Researcher: The target is a bacterial EVE domain-containing protein, and the binder is an antibody Fv, numbered straight along each chain.

Target sequence: MSHWLFKSEPSTWGWKDQMAKGDAGEEWDGVRNYQARNFMRQMQVGDRGFFYHSQKEKAIVGIVEVIAPAHPDSTTDDDRWECVNIKAVCPVKTPVTLAMIKADPRLAEMVLVRSSRLSVQPVEPAEWAVICDMAGVPDL

Starting binder, HC then LC: VH: DVKLQESGGGLVQPGGSLKLSCAASGFTFSKKELSWVRQTPEKRLEWVAYIGVPPTITYYPDTVKGRFTISRDNAKNTLYLQMNSLKEDTAMYYCARVGKYERKHNSLDVWGAGTTVTVSS VL: DIQMTQSPSSLSASLGGKVTITCKASQDVYSRVAWYQHKPGKGPRLLIHYASDLQPGIPSRFSGSGSGRDYSFSISNLEPEDIATYYCLQRFASLTFGGGTKLEIK

Predicted starting complex, target first:
Amino acid sequence: MSHWLFKSEPSTWGWKDQMAKGDAGEEWDGVRNYQARNFMRQMQVGDRGFFYHSQKEKAIVGIVEVIAPAHPDSTTDDDRWECVNIKAVCPVKTPVTLAMIKADPRLAEMVLVRSSRLSVQPVEPAEWAVICDMAGVPDL
Amino acid sequence: DVKLQESGGGLVQPGGSLKLSCAASGFTFSKKELSWVRQTPEKRLEWVAYIGVPPTITYYPDTVKGRFTISRDNAKNTLYLQMNSLKEDTAMYYCARVGKYERKHNSLDVWGAGTTVTVSS
Amino acid sequence: DIQMTQSPSSLSASLGGKVTITCKASQDVYSRVAWYQHKPGKGPRLLIHYASDLQPGIPSRFSGSGSGRDYSFSISNLEPEDIATYYCLQRFASLTFGGGTKLEIK
């Protein structure tokens, strides 16, 4: 099982929107970065991820699950772009801010710290465990 | 140029079954999400099924869950609705395309003209 | 499930006039509201999405507004082609339509 992080601008698609979709979930559409697209191609159904609010909030606020593997993005006819489907699993009990992550030396090599523009990215097992503890949720 | 056309409606007895079809043209069918919506005799619109781009992604309201099955054949550009154990399901049935070009613009943007299903003894 | 209470159920107005239709959601739907026009023998036509955004090709005499639980749809400079039934739709959680408003022009 692999772990991921998904960035979204909450004014466009926030945690409340993802929660409201329930078990139906939603396509993680609109990704136009090759590196992020390539990470989505590696995802398997059942993989878990963090839902991260970008822009002003800059915090992990929820846990999501991949429910469909990479497929053509429904927002374009351009075959280069693919997306997965994800559903909300649960909110975190304590938001984990980018500032908290940067302050923890165990997370210093996290892709979130190193690559500010990468909206879909892997999370290492040790990083996942540390953040789940900070967030007050079970390590999945 | 974008068109959806339903077929397969008709008269059916209570407890019976019926399969609706929706032929699509003018867009890349395999890349679009789709839904079925019905209009009751009282003129109320009710959503009844959703199918994603991966055809295993489906969702139904409780009123039809377990009785209705949405499916798609991307090679034939055709959407289906299998309806079983029919009872209070008399309505005009529409197929509709989910319109998305950015995340915030999710709506049923193209509809067919509908096909009538009548459940009567 | 989120209920959409649409009013009025019918109305009659003069050519060139203005009408307003409202929908009240049973909870906040965060502007995830669309408005549809439905004429007999045709499929519904999407007019407005995201509460206030016009679909391409829809005349600017159609407008929408609102937030939270309260949404409005207006048609100004009414034309004979506007005779139809109008529906709101919330798409925040599942899909729920309002009861419809039948517009007649006298």

Modeller: Everything I report is computed: a structure prediction model's interface score, not a laboratory assay, decides whether a replacement counts as better or worse.

Researcher: First round. Does the binder bind the target better with HC Tyr59Phe/LC Tyr30Trp, one replacement in CDR-H2 and one in CDR-L1?

Modeller: No, predicted binding is about the same, so the parent stays. HC Tyr59 rests on the target's Ala24, and Phe59 does too, also reaching Asp23. LC Trp30 keeps Tyr30's contact with the target's Lys16. Both swaps preserve an aromatic ring, which may be why little changes.

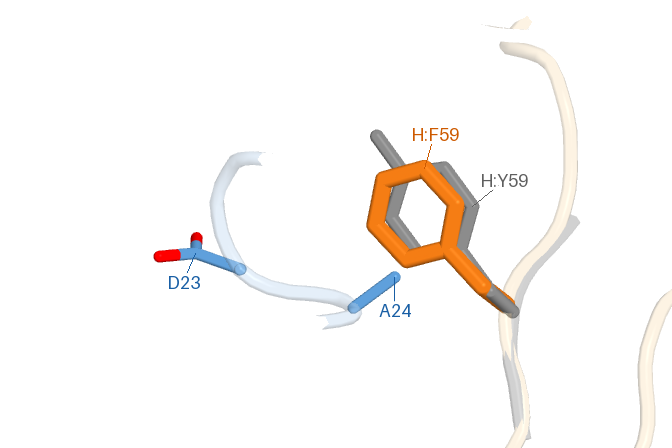
HC Tyr59Phe, old side chain gray and new one orange, beside the target's Asp23 and Ala24 in blue. Dashes in these pictures mark polar contacts in a single prediction; only those that persist from model to model count as bonds in the text.

Researcher: Is the HC Glu102Arg variant, in CDR-H3, a poorer binder of the target than the parent?

Modeller: No, it is a better binder by prediction, and Arg102 is carried forward. Neither Glu102 nor Arg102 settles against the target, so direct contacts don't explain the gain. Nearby, HC Lys100 now also lies against the target's Asp29. This face of the target is rich in acids, so trading a negative charge for a positive one plausibly helps at a distance.

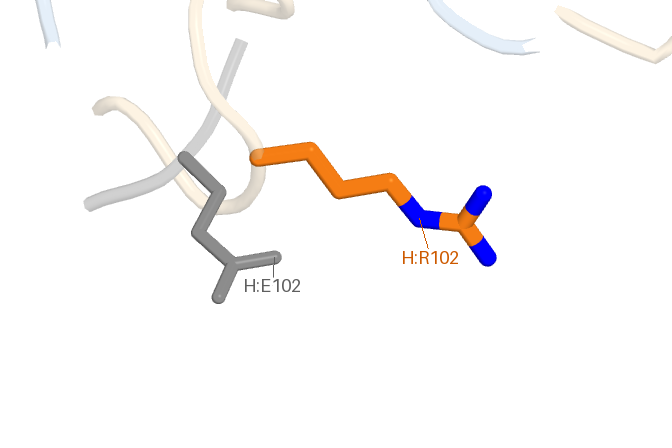
HC Glu102Arg, with no target residue close enough to be drawn.

Researcher: I wonder if you could help me understand the effect of HC Pro54Leu/Ile57Leu/His105Gln/LC Tyr50Ile on how well the binder recognises the target. That covers CDR-H2, CDR-H3 and CDR-L2.

Modeller: Recognition suffers in the prediction, and the parent stays. HC Leu54 swaps Pro54's contact with the target's Ala68 for one with Pro69, keeping His71. HC Leu57 holds Ala68 but loses Ile67. HC Gln105 keeps the side-chain hydrogen bond to the backbone of the target's Thr12 but gives up Trp13, and LC Ile50 loses a slight touch on Ser11. Poorer nonpolar contact is a likely cause, though the four changes can't be separated.

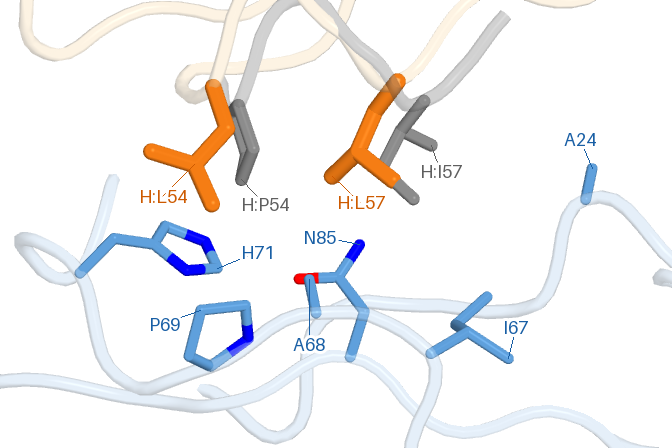
HC Pro54Leu and Ile57Leu near the target's Ile67, Ala68, Pro69 and His71.

Researcher: If you tried LC Ala93Tyr, in CDR-L3, what outcome for binding would you anticipate?

Modeller: A predicted decline, so Ala93 remains. It only grazes the target's Ala20, whereas Tyr93 sits firmly against it. More contact doesn't bring a better score here; perhaps the larger ring crowds a spot that suits a small residue.

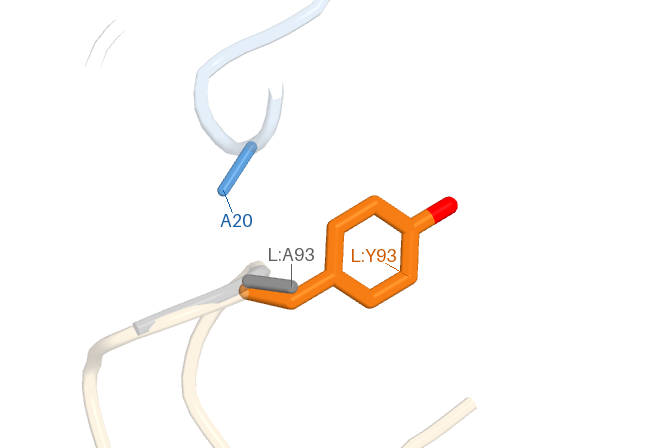
LC Ala93Tyr beside the target's Ala20.

Researcher: Does the binder bind the target better with HC Val53Thr/LC Tyr50Thr, in CDR-H2 and CDR-L2?

Modeller: No, it is predicted to be far worse, and the parent stays. HC Val53 makes nonpolar contact with the target's His71. Thr53 instead hydrogen-bonds to Glu27, and its backbone bonds to His71 and Asn85. Meanwhile HC Lys31 leaves Pro72 and HC Lys32 loses its bond to the backbone of Ser74. LC Thr50 drops the faint Ser11 touch. The new polar bonds apparently don't repay what is lost, though the pair isn't separated.

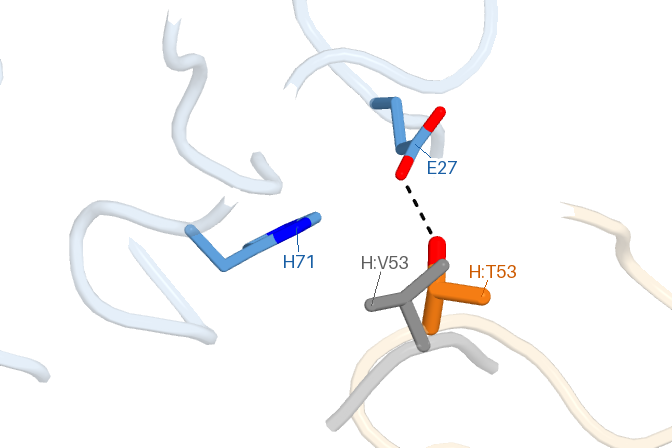
HC Val53Thr with the target's Glu27 and His71.

Researcher: Is the HC Glu33His/Lys100Leu/Asn106Lys/LC Phe92Leu variant, spanning CDR-H1, CDR-H3 and CDR-L3, a poorer binder than the parent?

Modeller: Yes, a far poorer binder by prediction, and none of it is kept. HC Lys100 forms salt bridges with the target's Glu27 and Asp29; Leu100 keeps only a contact with Thr75. HC Lys106 makes new salt bridges with Glu26, Glu27 and Asp29, and HC His33 hydrogen-bonds to Glu27. LC Leu92 holds Ala20 but loses Lys16. Moving the positive charge from 100 to 106 doesn't seem to compensate, although the other changes may contribute.

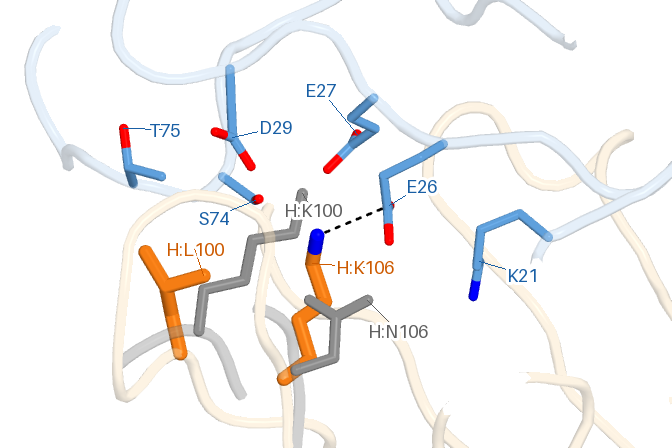
HC Lys100Leu and Asn106Lys among the target's Glu26, Glu27, Asp29 and Thr75.

Researcher: I wonder if you could help me understand the effect of HC Lys100Ser/Lys104Val, both in CDR-H3, on recognition.

Modeller: Recognition suffers badly in the prediction, and both lysines stay. Besides Lys100's salt bridges, Lys104 lies along the target's Trp13, Glu26 and Trp28 and hydrogen-bonds with the backbone of Asp29. The model can't place Ser100 or Val104 reliably, so their contacts can't be read. Removing two positive charges facing acidic residues is the likely problem.

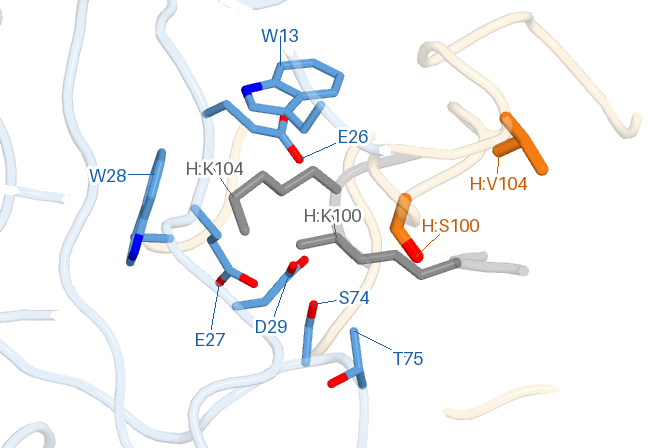
HC Lys100Ser and Lys104Val near the target's Trp13, Glu26, Glu27, Trp28 and Asp29.

Researcher: If you tried HC Thr28Lys/Lys31His, both in CDR-H1, what outcome would you anticipate?

Modeller: An improvement, by prediction, and both replacements join the parent. Thr28 only skims the target's Asp77; Lys28 contacts it, hydrogen-bonds to its backbone and forms a salt bridge with Asp79. Those are roles Lys31 had held. His31 now touches Pro72, Asp77 and Asp79, with hydrogen bonds to Asp79 and the backbone of Thr76. The pair probably gains by keeping a positive charge by the acids while adding a ring, but neither change is isolated.

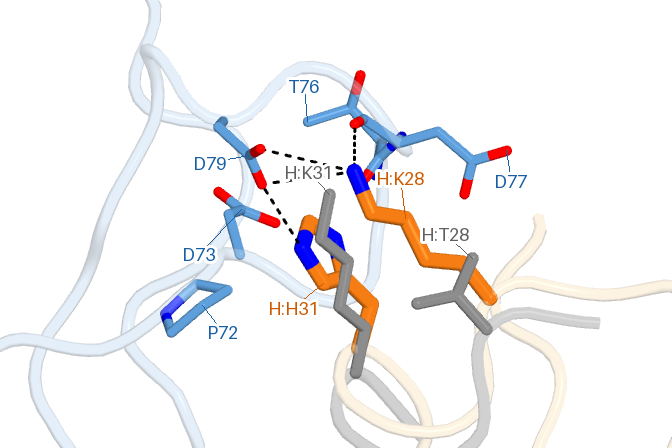
HC Thr28Lys and Lys31His near the target's Pro72, Thr76, Asp77 and Asp79.

Researcher: Does the binder bind the target better with HC Pro54Asn/Ile57Thr in CDR-H2?

Modeller: No, about the same in the prediction, so the parent is unchanged. Pro54's contact with the target's His71 and Ile57's with Ile67 and Ala68 both thin to light touches. HC Asn106 gains a hydrogen bond to Glu26, which may offset some of that loss.

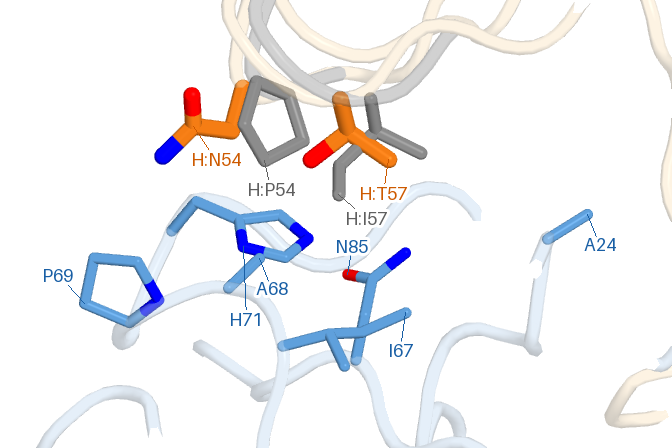
HC Pro54Asn and Ile57Thr near the target's Ile67, Ala68 and His71.

Researcher: Is the HC Val53Tyr variant, in CDR-H2, a poorer binder than the parent?

Modeller: Yes, it is predicted to be far poorer, and Val53 stays. Tyr53 keeps the target's His71 and adds Pro72, so the contacts alone don't explain the drop. Tyrosine's much greater bulk may not suit this position.

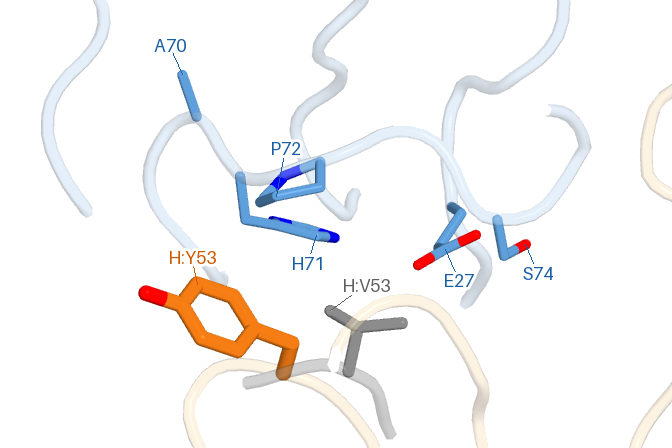
HC Val53Tyr beside the target's His71 and Pro72.

Researcher: I wonder if you could help me understand the effect of HC His31Ser, in CDR-H1, on recognition.

Modeller: Recognition suffers in the prediction, so His31 is retained. Ser31 merely brushes the loop that His31 engages at the target's Pro72, Asp77 and Asp79, and both of the histidine's hydrogen bonds go. HC Lys32 gains a salt bridge with Asp77, evidently not enough. Serine is probably too small to replace the ring.

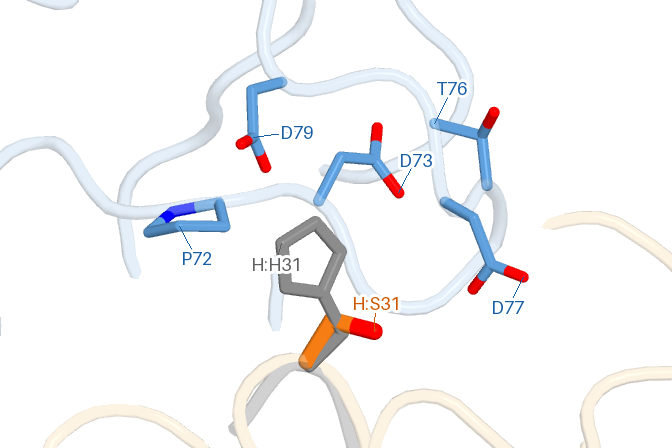
HC His31Ser near the target's Pro72, Thr76, Asp77 and Asp79.

Researcher: If you tried HC Glu33Leu/Ile57Val, in CDR-H1 and CDR-H2, what outcome would you anticipate?

Modeller: Essentially no change in predicted binding, and the parent stands. Glu33 sits near the target's Glu26 and Glu27, like charges together. Leu33 removes that repulsion and rests on Glu27, while Val57 loses Ile67 and only grazes Ala68. A gain and a loss may be cancelling.

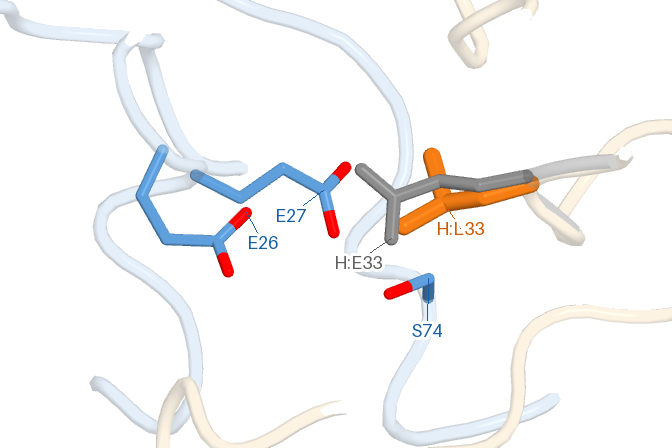
HC Glu33Leu near the target's Glu26 and Glu27.

Researcher: Does the binder bind the target better with HC Ile57Phe/Lys104Arg/LC Ala93Ile/Ser94Phe, across CDR-H2, CDR-H3 and CDR-L3?

Modeller: No, far worse by prediction, and the parent stays. HC Phe57 keeps the target's Ile67 and Ala68, and HC Arg104 keeps Lys104's contacts with Trp13, Glu26, Trp28 and Asp29. LC Ile93 presses more firmly on Ala20, while LC Phe94 loses Ser94's slight touch there. The contacts don't account for so large a drop; added bulk at several positions is one possibility.

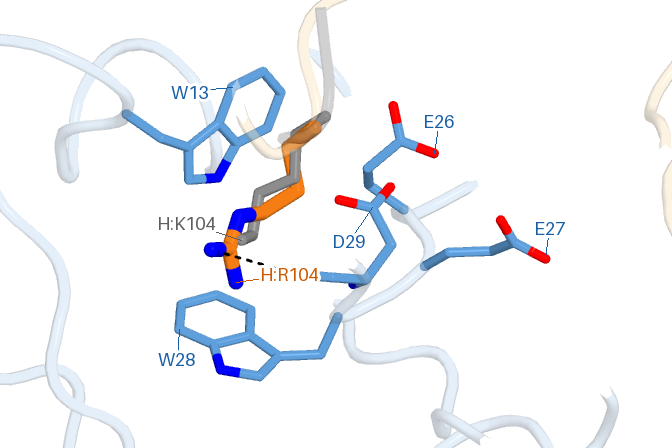
HC Lys104Arg among the target's Trp13, Glu26, Trp28 and Asp29.

Researcher: Is the HC His31Tyr/Ile57Val/Asn106His/LC Tyr50Ser variant a poorer binder than the parent? It touches all three heavy-chain CDRs and CDR-L2.

Modeller: Yes, a far poorer binder by prediction, and nothing is carried over. HC Tyr31 still touches the target's Pro72, Asp77 and Asp79 but loses both hydrogen bonds, and HC Lys28 loses its salt bridge with Asp79. Val57 again thins the contact at Ala68, and LC Ser50 leaves Ser11. HC His106 does bond to Glu26. Weaker polar contact around Asp79 may matter, but the cause can't be assigned to one change.

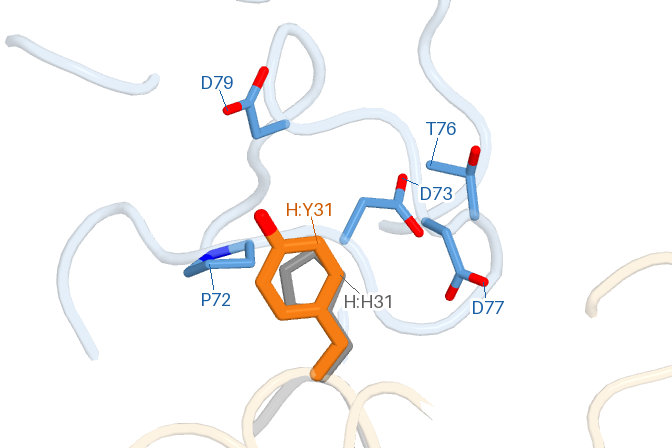
HC His31Tyr near the target's Pro72, Thr76, Asp77 and Asp79.

Researcher: I wonder if you could help me understand the effect of HC Lys28Arg/His31Tyr/Lys104Ile/LC Ala93Trp, in CDR-H1, CDR-H3 and CDR-L3.

Modeller: Recognition suffers badly in the prediction, and the parent remains. HC Arg28 keeps all of Lys28's contacts, and Tyr31 keeps a hydrogen bond to the target's Asp79 but not the one to Thr76. HC Ile104 abandons Trp13, Glu26, Trp28 and Asp29 for Thr12, and HC His105 loses Thr12 and Trp13. LC Trp93 sits against Ala20. Losing Lys104's charge beside the acids is a likely contributor, not a proven one.

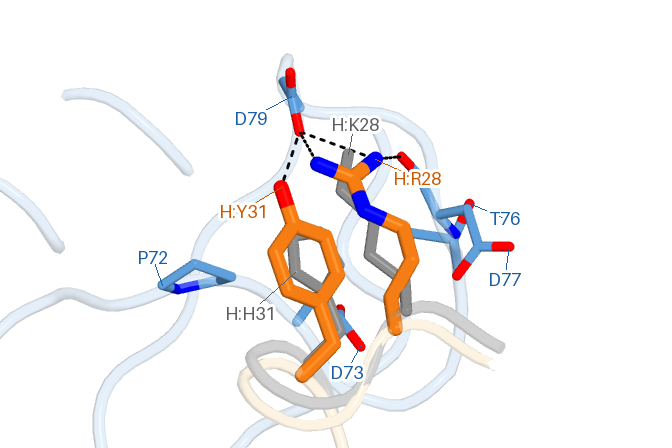
HC Lys28Arg and His31Tyr near the target's Pro72, Asp77 and Asp79.

Researcher: If you tried HC Pro54Glu/Lys100Met, in CDR-H2 and CDR-H3, what outcome would you anticipate?

Modeller: A decline, by prediction, so neither is kept. Glu54 holds the target's His71 and adds Ala68. Met100, being uncharged, loses the salt bridges with Glu26, Glu27 and Asp29 and only skims Ser74 and Thr75. That lost charge pairing is the likelier reason, though the two changes come together.

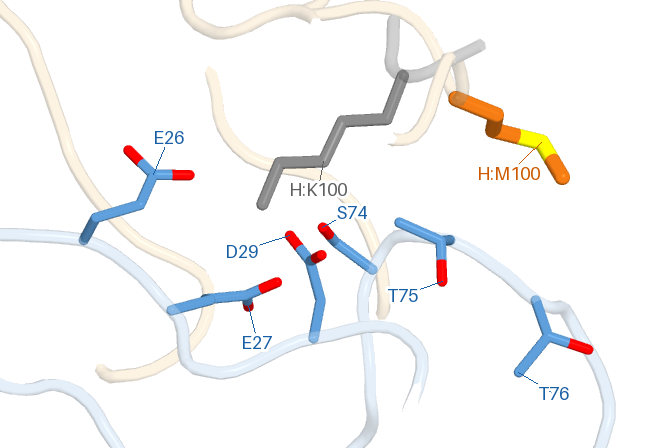
HC Lys100Met near the target's Glu26, Glu27, Asp29 and Thr75.

Researcher: Does the binder bind the target better with HC Glu33Gln/Leu34Met/Pro54Ala/LC Arg91Thr, in CDR-H1, CDR-H2 and CDR-L3?

Modeller: Yes, better by prediction, and all four replacements are carried forward. HC Gln33 hydrogen-bonds to the target's Glu26 and rests on Glu27, where Glu33 had set like charges together. Ala54 keeps His71, Met34 like Leu34 makes no steady contact, and LC Thr91 gains a backbone hydrogen bond to Lys21. Relieving the repulsion at 33 is a plausible help, but no single change can take the credit.

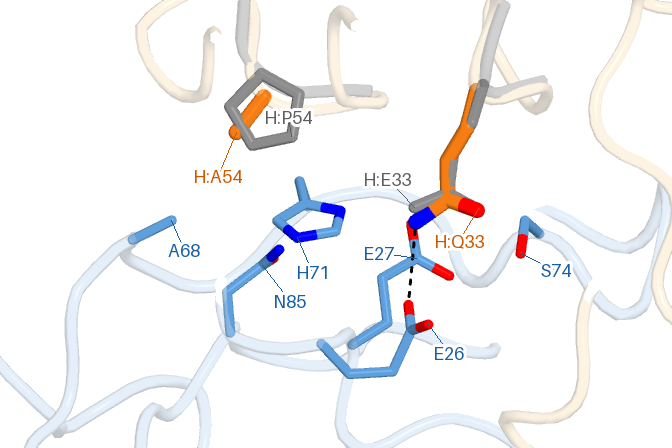
HC Glu33Gln and Pro54Ala near the target's Glu26, Glu27 and His71.

Researcher: Which design ends up best, and how does it compare with the start?

Modeller: That last variant is the overall best, predicted to be far better than the starting binder. It carries HC Thr28Lys/Lys31His/Glu33Gln/Leu34Met/Pro54Ala/Glu102Arg and LC Arg91Thr.

Final binder, HC then LC: VH: DVKLQESGGGLVQPGGSLKLSCAASGFKFSHKQMSWVRQTPEKRLEWVAYIGVAPTITYYPDTVKGRFTISRDNAKNTLYLQMNSLKEDTAMYYCARVGKYRRKHNSLDVWGAGTTVTVSS VL: DIQMTQSPSSLSASLGGKVTITCKASQDVYSRVAWYQHKPGKGPRLLIHYASDLQPGIPSRFSGSGSGRDYSFSISNLEPEDIATYYCLQTFASLTFGGGTKLEIK

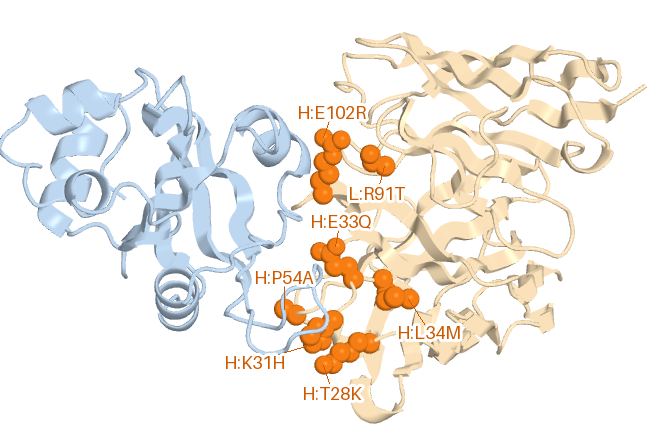
The whole final complex, target pale blue and binder pale orange, with the side chains that differ from the start as orange spheres.

Researcher: What does this target want from a binder?

Modeller: The predictions favor positive charge against its acidic surface. HC Lys100 and Lys104 face Glu26, Glu27 and Asp29, and every round that replaces either one scores worse, even with Arg at 104, though always alongside other changes. HC Arg102 helps on its own without touching the target. In CDR-H1, Lys28 and His31 together suit the loop from Pro72 to Asp79; Ser31 alone is worse, and Tyr31 appears only in losing combinations. At HC 33, avoid an acid beside Glu26 and Glu27: Gln is in the best design, and Leu is tolerated.

In CDR-H2, keep HC Val53 small and nonpolar against His71; Tyr alone is much worse, and Thr fails in a pair. Position 54 accepts Ala, and perhaps Asn. Ile57 suits the patch at Ile67 and Ala68, though Val or Thr can pass in some combinations. On LC, keep Ala93 small beside Ala20, since Tyr alone is worse and Ile and Trp sit in losing sets. An aromatic at LC 30 suits Lys16. Above all, extra contact is no guarantee of a better prediction.